Recognition of a RidA family protein by a helical minibinder

A tryptophan, the only aromatic residue of the site, lies beside an arginine on a largely helical face of the target, a RidA family protein from Alphaproteobacteria. Its wider surroundings mix aliphatic side chains with acidic and other polar ones. The binder is a miniprotein of 83 residues. All structures and binding outcomes described here are computed predictions, not measurements.

Target sequence: MADIKRINSIKNRLSSAVIHNDTAYLSGQVPWDAQNESIEDQTLDVLTKIDQTLADAGTSKDKLLSATIWLTHMEDFDAFNTVWDRWIPEGCEPSRATVGAPLAQLKNHEFRIEIAVIAAI

Starting binder: GRFSREEQVRRAREAFREFIRRFGGDPELAARARELLALASEDPRKALRKLQRIRILEIPDDSPAARAAVDELFDQVRKILYN

Here is the predicted structure of the unmutated complex.
């Protein structure tokens, strides 16, 4: 039976990452430390959290397979890409979807972006 | 293995100080690192975000030594603050 590893679990809700068959499936990350900041700073916060979770899973962004990006405001697409394009190592771009969607709205929190990735290990 | 907030701050500040000692020959980068060293006492995660901004948006593509040094510092501070 293939082992399933779970990283940074919240009991009965989610894991930050699930590892199975040398593949890491990451939960969506939101910019908790950059709420109400610009789309660029929110993206930087999310990418920092993704860097950390990939490292916890024993992998890195050069092994990304897939990324889904949700933007609250699609007019942020170009500014988001400016940050994304410099974060992705040359030749390591994953498959990607970027879609508009309302994100979780919490009191005093404005999230403009959420990103979920899958990576090989 | 989890660090207290006080221990996170102490270790993050030490990483910034060592970076400044090693890369003081690049005065602009060293000055930026001194600003982040000061910020890390009050808001270490904000200091990490600003370091990420330098890492991703501000290091020129033709500066591999600076990029490697900043990448190493970022990885070190990130590990401290998320442990």
């Amino acid at each position: 039976m293939a082992d399933i590893k779970r990283i940074n679990s919240i009991k009965n809700r989610l894991s930050s990452a699930v590892i199975h068959n040398d593949t890491a499936y990451l939960s969506g990350q939101v910019p908790w430390d950059a709420q109400n900041e610009s789309i660029e700073d929110q993206t930087l916060d999310v990418l920092t959290k993704i860097d950390q979770t990939l490292a916890d899973a024993g992998t890195s962004k050069d092994k990304l397979l897939s990324a889904t990006i949700w933007l609250t405001h699609m007019e942020d697409f170009d500014a988001f890409n400016t940050v994304w394009d410099r974060w992705i190592p040359e030749g390591c771009e994953p498959s990607r979807a970027t879609v508009g969607a309302p994100l979780a709205q919490l009191k005093n929190h404005e999230f403009r972006i959420e990103i979920a990735v899958i990576a090989a290990i | 293995g989890r660090f207290s907030r006080e221990e996170q701050v102490r270790r993050a500040r030490e990483a910034f100080r060592e970076f400044i000692r090693r890369f003081g020959g690049d005065p602009e980068l060293a000055a930026r690192a001194r600003e982040l060293l000061a910020l890390a006492s009050e808001d270490p995660r904000k200091a990490l975000r600003k370091l990420q901004r330098i890492r991703i948006l501000e290091i020129p593509d033709d500066s591999p030594a600076a990029r490697a040094a900043v990448d190493e510092l970022f990885d070190q501070v990130r590990k401290i603050l998320y442990n």

At the start, binder helix 3 runs from target D33, past L44, to R86 and W87. Helix 4 sets binder F74, R78 and Y82 against target T48, K49 and Q52. Each mutant is made from the best design so far, called the reference, and compared with it.

1. With Q52L, in helix 3, the binder's predicted hold on the target tightens. The glutamine packs against target L44 and hydrogen bonds to target T48; leucine keeps only the packing. Binder R49 now reaches target L44 and binder Y82 reaches target T48, while binder I56 and L57 lose contact with target L44 and V83, respectively. A nonpolar neighbor probably suits L44 well enough to outweigh the lost bond. This mutant becomes the reference.

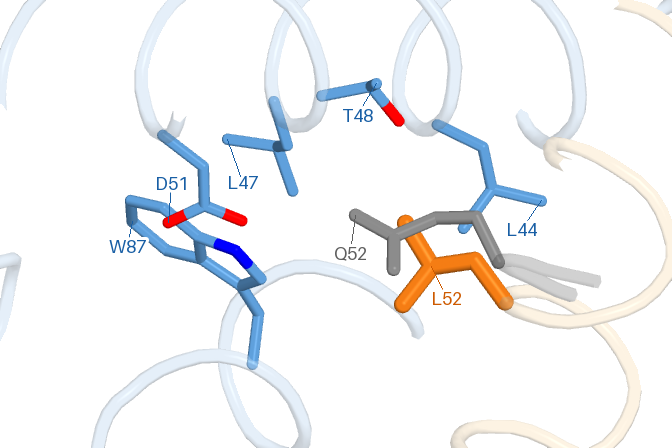
Q52L near target L44, T48 and W87, with the old side chain in gray, the new one in orange and target residues in blue. The close-ups each come from a single predicted structure, whose polar contacts are dashed; some don't hold up in repeat predictions, and the text doesn't count them.

2. Following F74N, in helix 4, the target is expected to be bound far worse than by the reference. The phenyl ring rests on target T48, whereas the asparagine mutant cannot be placed reliably on the target. A short polar amide is presumably a poor cover for the threonine's methyl group.

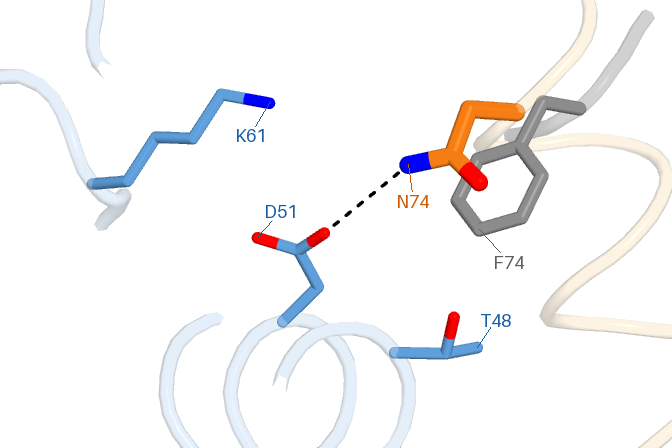
F74N with target T48, D51 and K61.

3. For F74M, the computed binding outlook is strongly negative. Methionine is nonpolar, yet it makes no lasting contact where the ring meets target T48. Binder L52 picks up target L47 and T48, but binder Y82 leaves T48 and the salt bridge from binder R45 to target D33 opens. In this setting, a flexible chain seems unable to stand in for the flat ring.

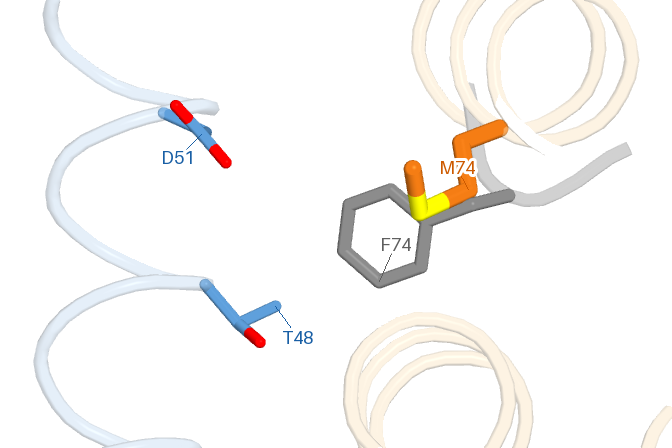
F74M with target T48 and D51.

4. Modelled binding is evaluated for Y82H, near the end of helix 4, and the replacement hurts it. Tyrosine spans target T48 and Q52. Histidine keeps Q52 and hydrogen bonds to target D56, but gives up T48, and the bridge from binder R45 to target D33 is lost. The new bond apparently does not repay the smaller ring's shorter reach.

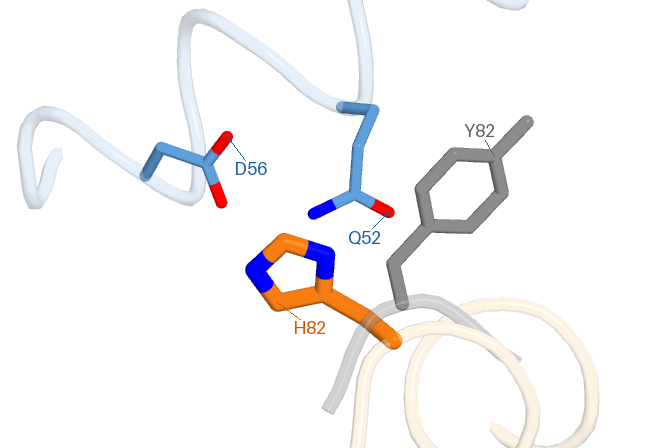
Y82H with target Q52 and D56, the old binder superimposed on the new pose.

5. A47S/R49Y, both in helix 3, leaves a far weaker predicted binder. Binder R49 hydrogen bonds to the backbone of target D33, packs against A34, L44 and D45, and pairs with E37. In the mutant the binder docks differently and Y49 has no persistent partner. Position 47 makes no stable contact as either alanine or serine. The two replacements arrive together, so neither can be blamed alone.

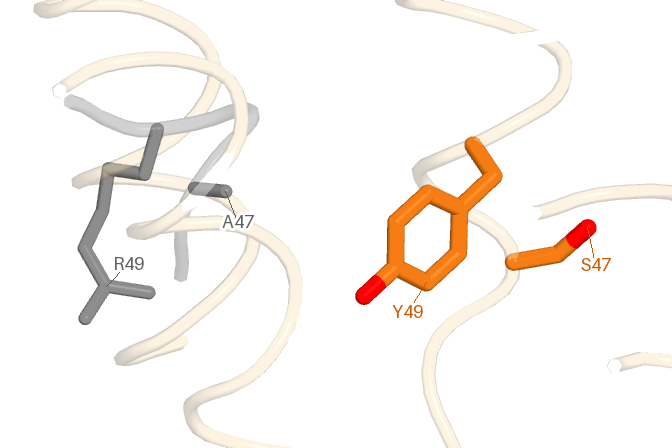
A47S/R49Y, the old binder superimposed on the new pose, with no target residue near enough to draw.

6. With F74W, the modelled grip on the target loosens sharply. The indole keeps the phenyl ring's contact with target T48 and extends to target D51, which binder R78 no longer touches. The larger ring may intrude between these charged partners, although the modest change in contacts does not fully explain so large a loss.

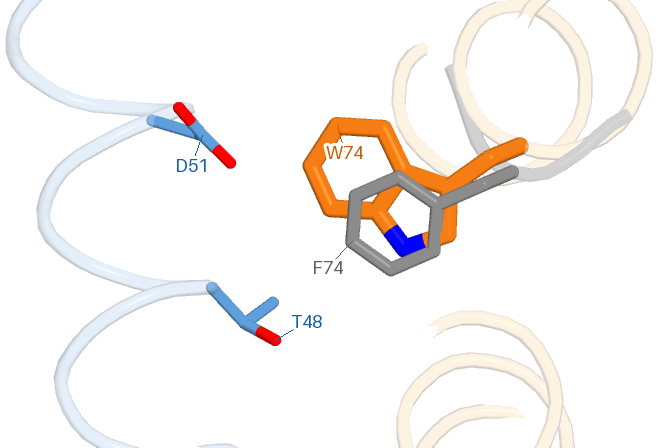
F74W with target T48 and D51.

7. Following L48F, in helix 3, the target is predicted to be bound much less well than by the reference. The leucine only grazes target T48, and with phenylalanine no trustworthy arrangement of the complex emerges. A light contact need not mean spare room: a rigid ring may simply not fit here.

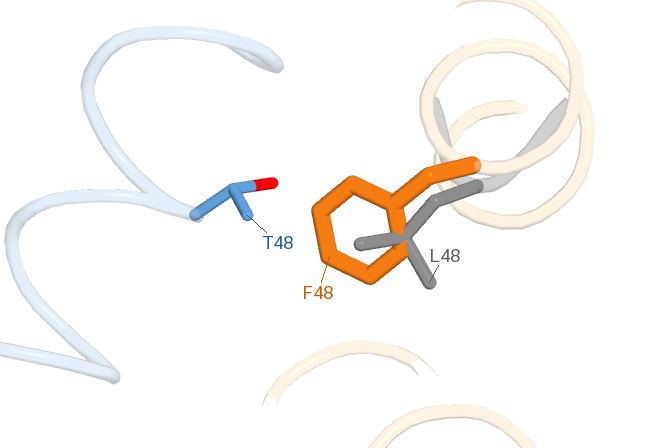
L48F with target T48, the mutant superimposed on the reference pose.

8. For R53K/Y82L, the predicted outlook is decidedly unfavorable. In helix 3, lysine preserves the arginine's salt bridge to target D41 and its packing on target L44. Binder L82, however, only brushes target Q52 and D56, in place of the tyrosine's packing on T48 and Q52. The binder also loses its R45 bridge to target D33. The contacts cast more suspicion on position 82, but the pair does not separate the two effects.

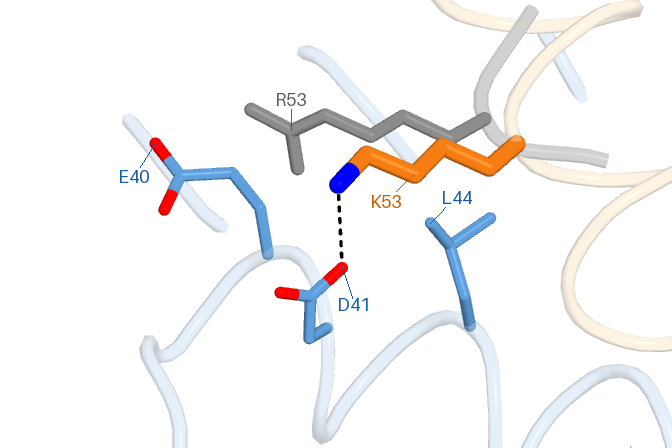
The R53K replacement with target E40, D41 and L44.

9. Binding is modelled for R53Q/F74M, which neither helps nor hurts appreciably. Binder Q53 trades the salt bridge with target D41 for a hydrogen bond and releases target L44. Binder M74 meets target W87 instead of T48, while binder I56 loses target V83 and W87. The charges regroup, binder R49 switching from target E37 to D41 and binder K46 taking up E37. Since F74M alone fares badly in mutant 3, R53Q appears to compensate, perhaps by allowing this rearrangement. The reference remains the Q52L design.

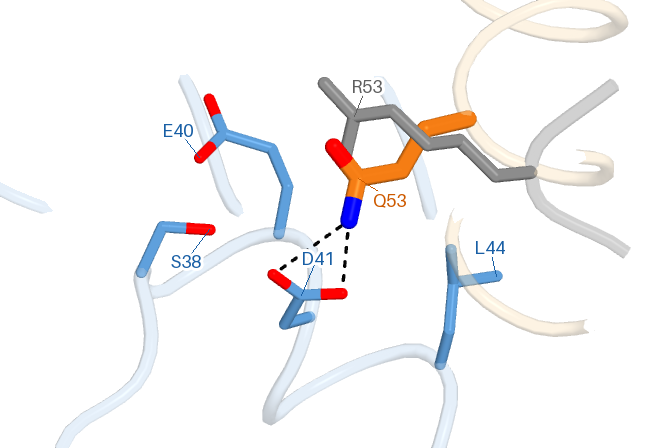
The R53Q replacement with target S38, E40, D41 and L44.

10. Y82N makes the binder much weaker in the prediction. Asparagine packs against target Q52 and hydrogen bonds to it, but lacks the tyrosine's contact with target T48. Binder R45 loses its bridge to target D33, and binder R49 leaves target A34. As with histidine, an added hydrogen bond seems a poor exchange for the large ring.

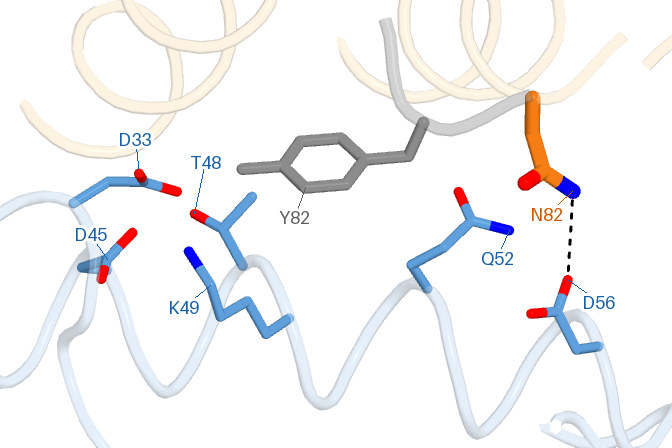
Y82N with target T48, K49, Q52 and D56.

11. With R49Q/I59L, the computed hold slackens greatly, and the binder finds no dependable placement. Glutamine lacks the reach and charge that binder R49 brings to the target's D33, E37 and D45. Binder I59, in the loop after helix 3, bonds to target R86 through its backbone, which leucine could in principle also do. Either replacement may contribute to the loss.

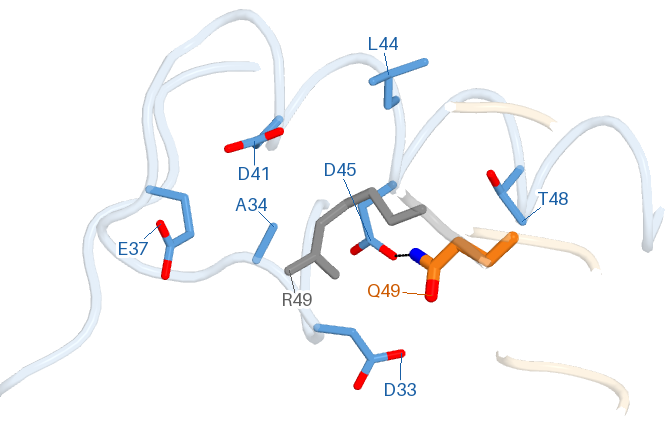
The R49Q replacement with target D33, A34, E37, L44 and D45.

12. Following Y82R, the target should, by prediction, be bound worse than by the reference. Arginine only skims target Q52 and D56, where tyrosine lies against T48 and Q52. Binder L48 and L52 move onto target T48, but the links from binder R45 to target D33 and binder R49 to target A34 disappear. Length alone does not seem to reproduce the ring's packing.

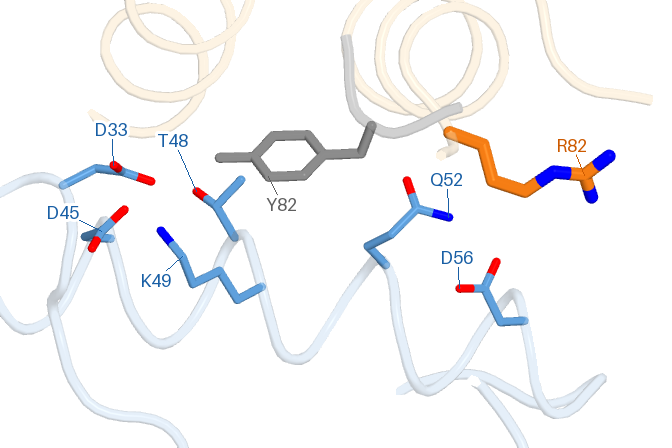
Y82R with target T48, K49, Q52 and D56.

13. The modelled outlook for Y82F is strongly negative. Only the hydroxyl is removed, and the ring keeps target Q52 but loses target T48. The hydroxyl may help seat the ring on this polar surface. It forms no evident hydrogen bond in the reference, however, so the contacts leave the size of the penalty unexplained.

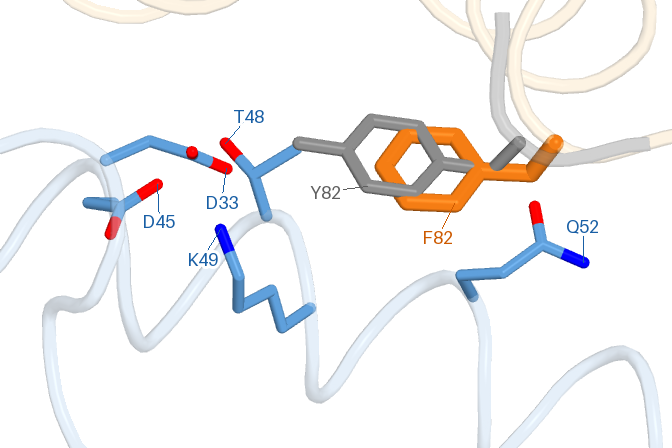
Y82F with target T48, K49 and Q52.

14. R49K/L57E is evaluated and greatly harms predicted binding, leaving the binder's position uncertain. Lysine keeps the charge of binder R49 but not its broad, flat guanidinium group. At the end of helix 3, binder L57 makes only glancing contact with target T82, and glutamate puts a charge in its place. Either change could be costly, and neither is tested alone.

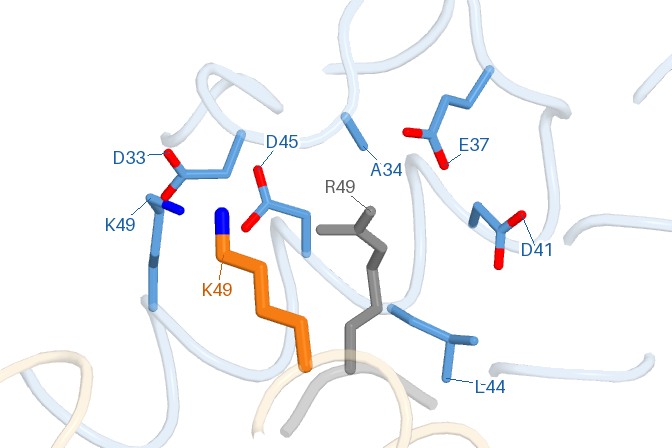
The R49K replacement with target D33, A34, E37, L44 and D45, the mutant superimposed on the reference pose.

15. R49L/Y82D yields a far weaker binder in the model, again without a credible docking. Leucine cannot make the polar bonds of binder R49 to target D33 and E37. Aspartate removes the ring from target T48 and Q52 and brings negative charge to an already acidic face. Two contact regions change at once, so their shares are unknown.

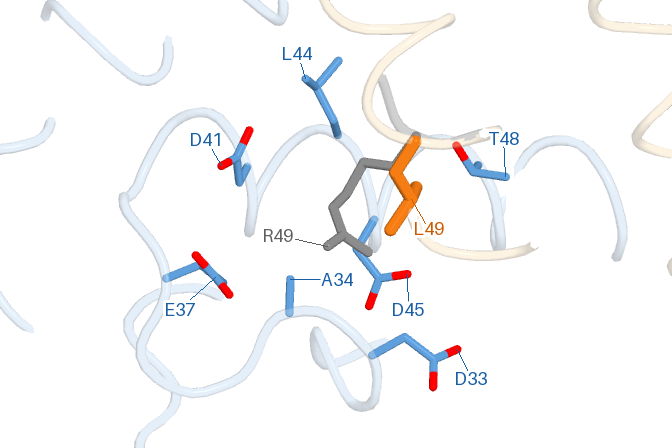
The R49L replacement with target D33, A34, E37, L44 and D45.

16. With A31R/R49Y, the predicted hold tightens greatly. Binder Y49 gives up the arginine's bonds to target D33 and E37, but lies across target A34, D41, L44 and D45. Binder R45 adds packing on target D33, and binder Y82 hydrogen bonds to target K49. Position 31, in helix 2, has no lasting target contact before or after. The ring plausibly suits this broad patch, yet the same tyrosine accompanies a large loss in mutant 5. Its value seems to depend on the accompanying replacement, in a way the contacts do not explain. Both replacements are kept.

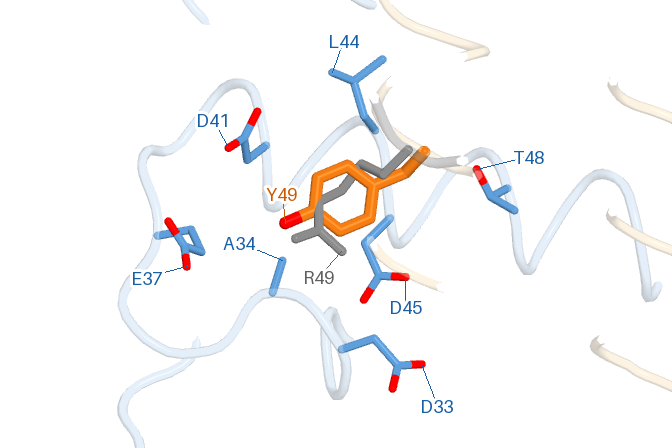
The R49Y replacement with target A34, D41, L44 and D45.

The best design overall is mutant 16, which carries A31R/R49Y/Q52L. It is predicted to bind far better than the starting design, with a confidently modelled interface.

Final binder: GRFSREEQVRRAREAFREFIRRFGGDPELARRARELLALASEDPRKALYKLLRIRILEIPDDSPAARAAVDELFDQVRKILYN

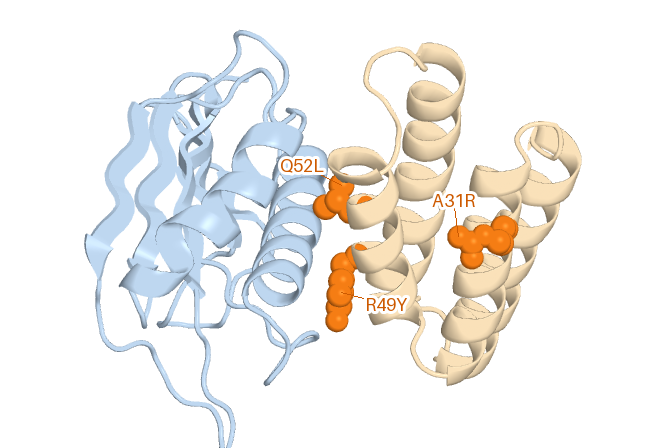
The final complex, with the target in pale blue, the binder in pale orange and the side chains that differ from the start as orange spheres.

For this target, the predictions favor nonpolar packing around target L44 and W87, supplied by binder L52 and I56, and by Y49 when it is paired with R31. Along target T48 and Q52, they favor leucine at binder position 48, phenylalanine at 74 and tyrosine at 82. Complementary charges border this core: binder R45, K46 and K50 pair with target D33, E37 and D41, and binder D61 with target R86, although these binder positions are never varied.

The predictions discourage larger rings at binder positions 48 and 74, asparagine at 74, and methionine there unless R53Q accompanies it. They also disfavor every tested substitute for binder Y82, even those that add a hydrogen bond. Glutamine, lysine and leucine at binder position 49 appear only in unfavorable pairs, so they call for caution without being individually ruled out.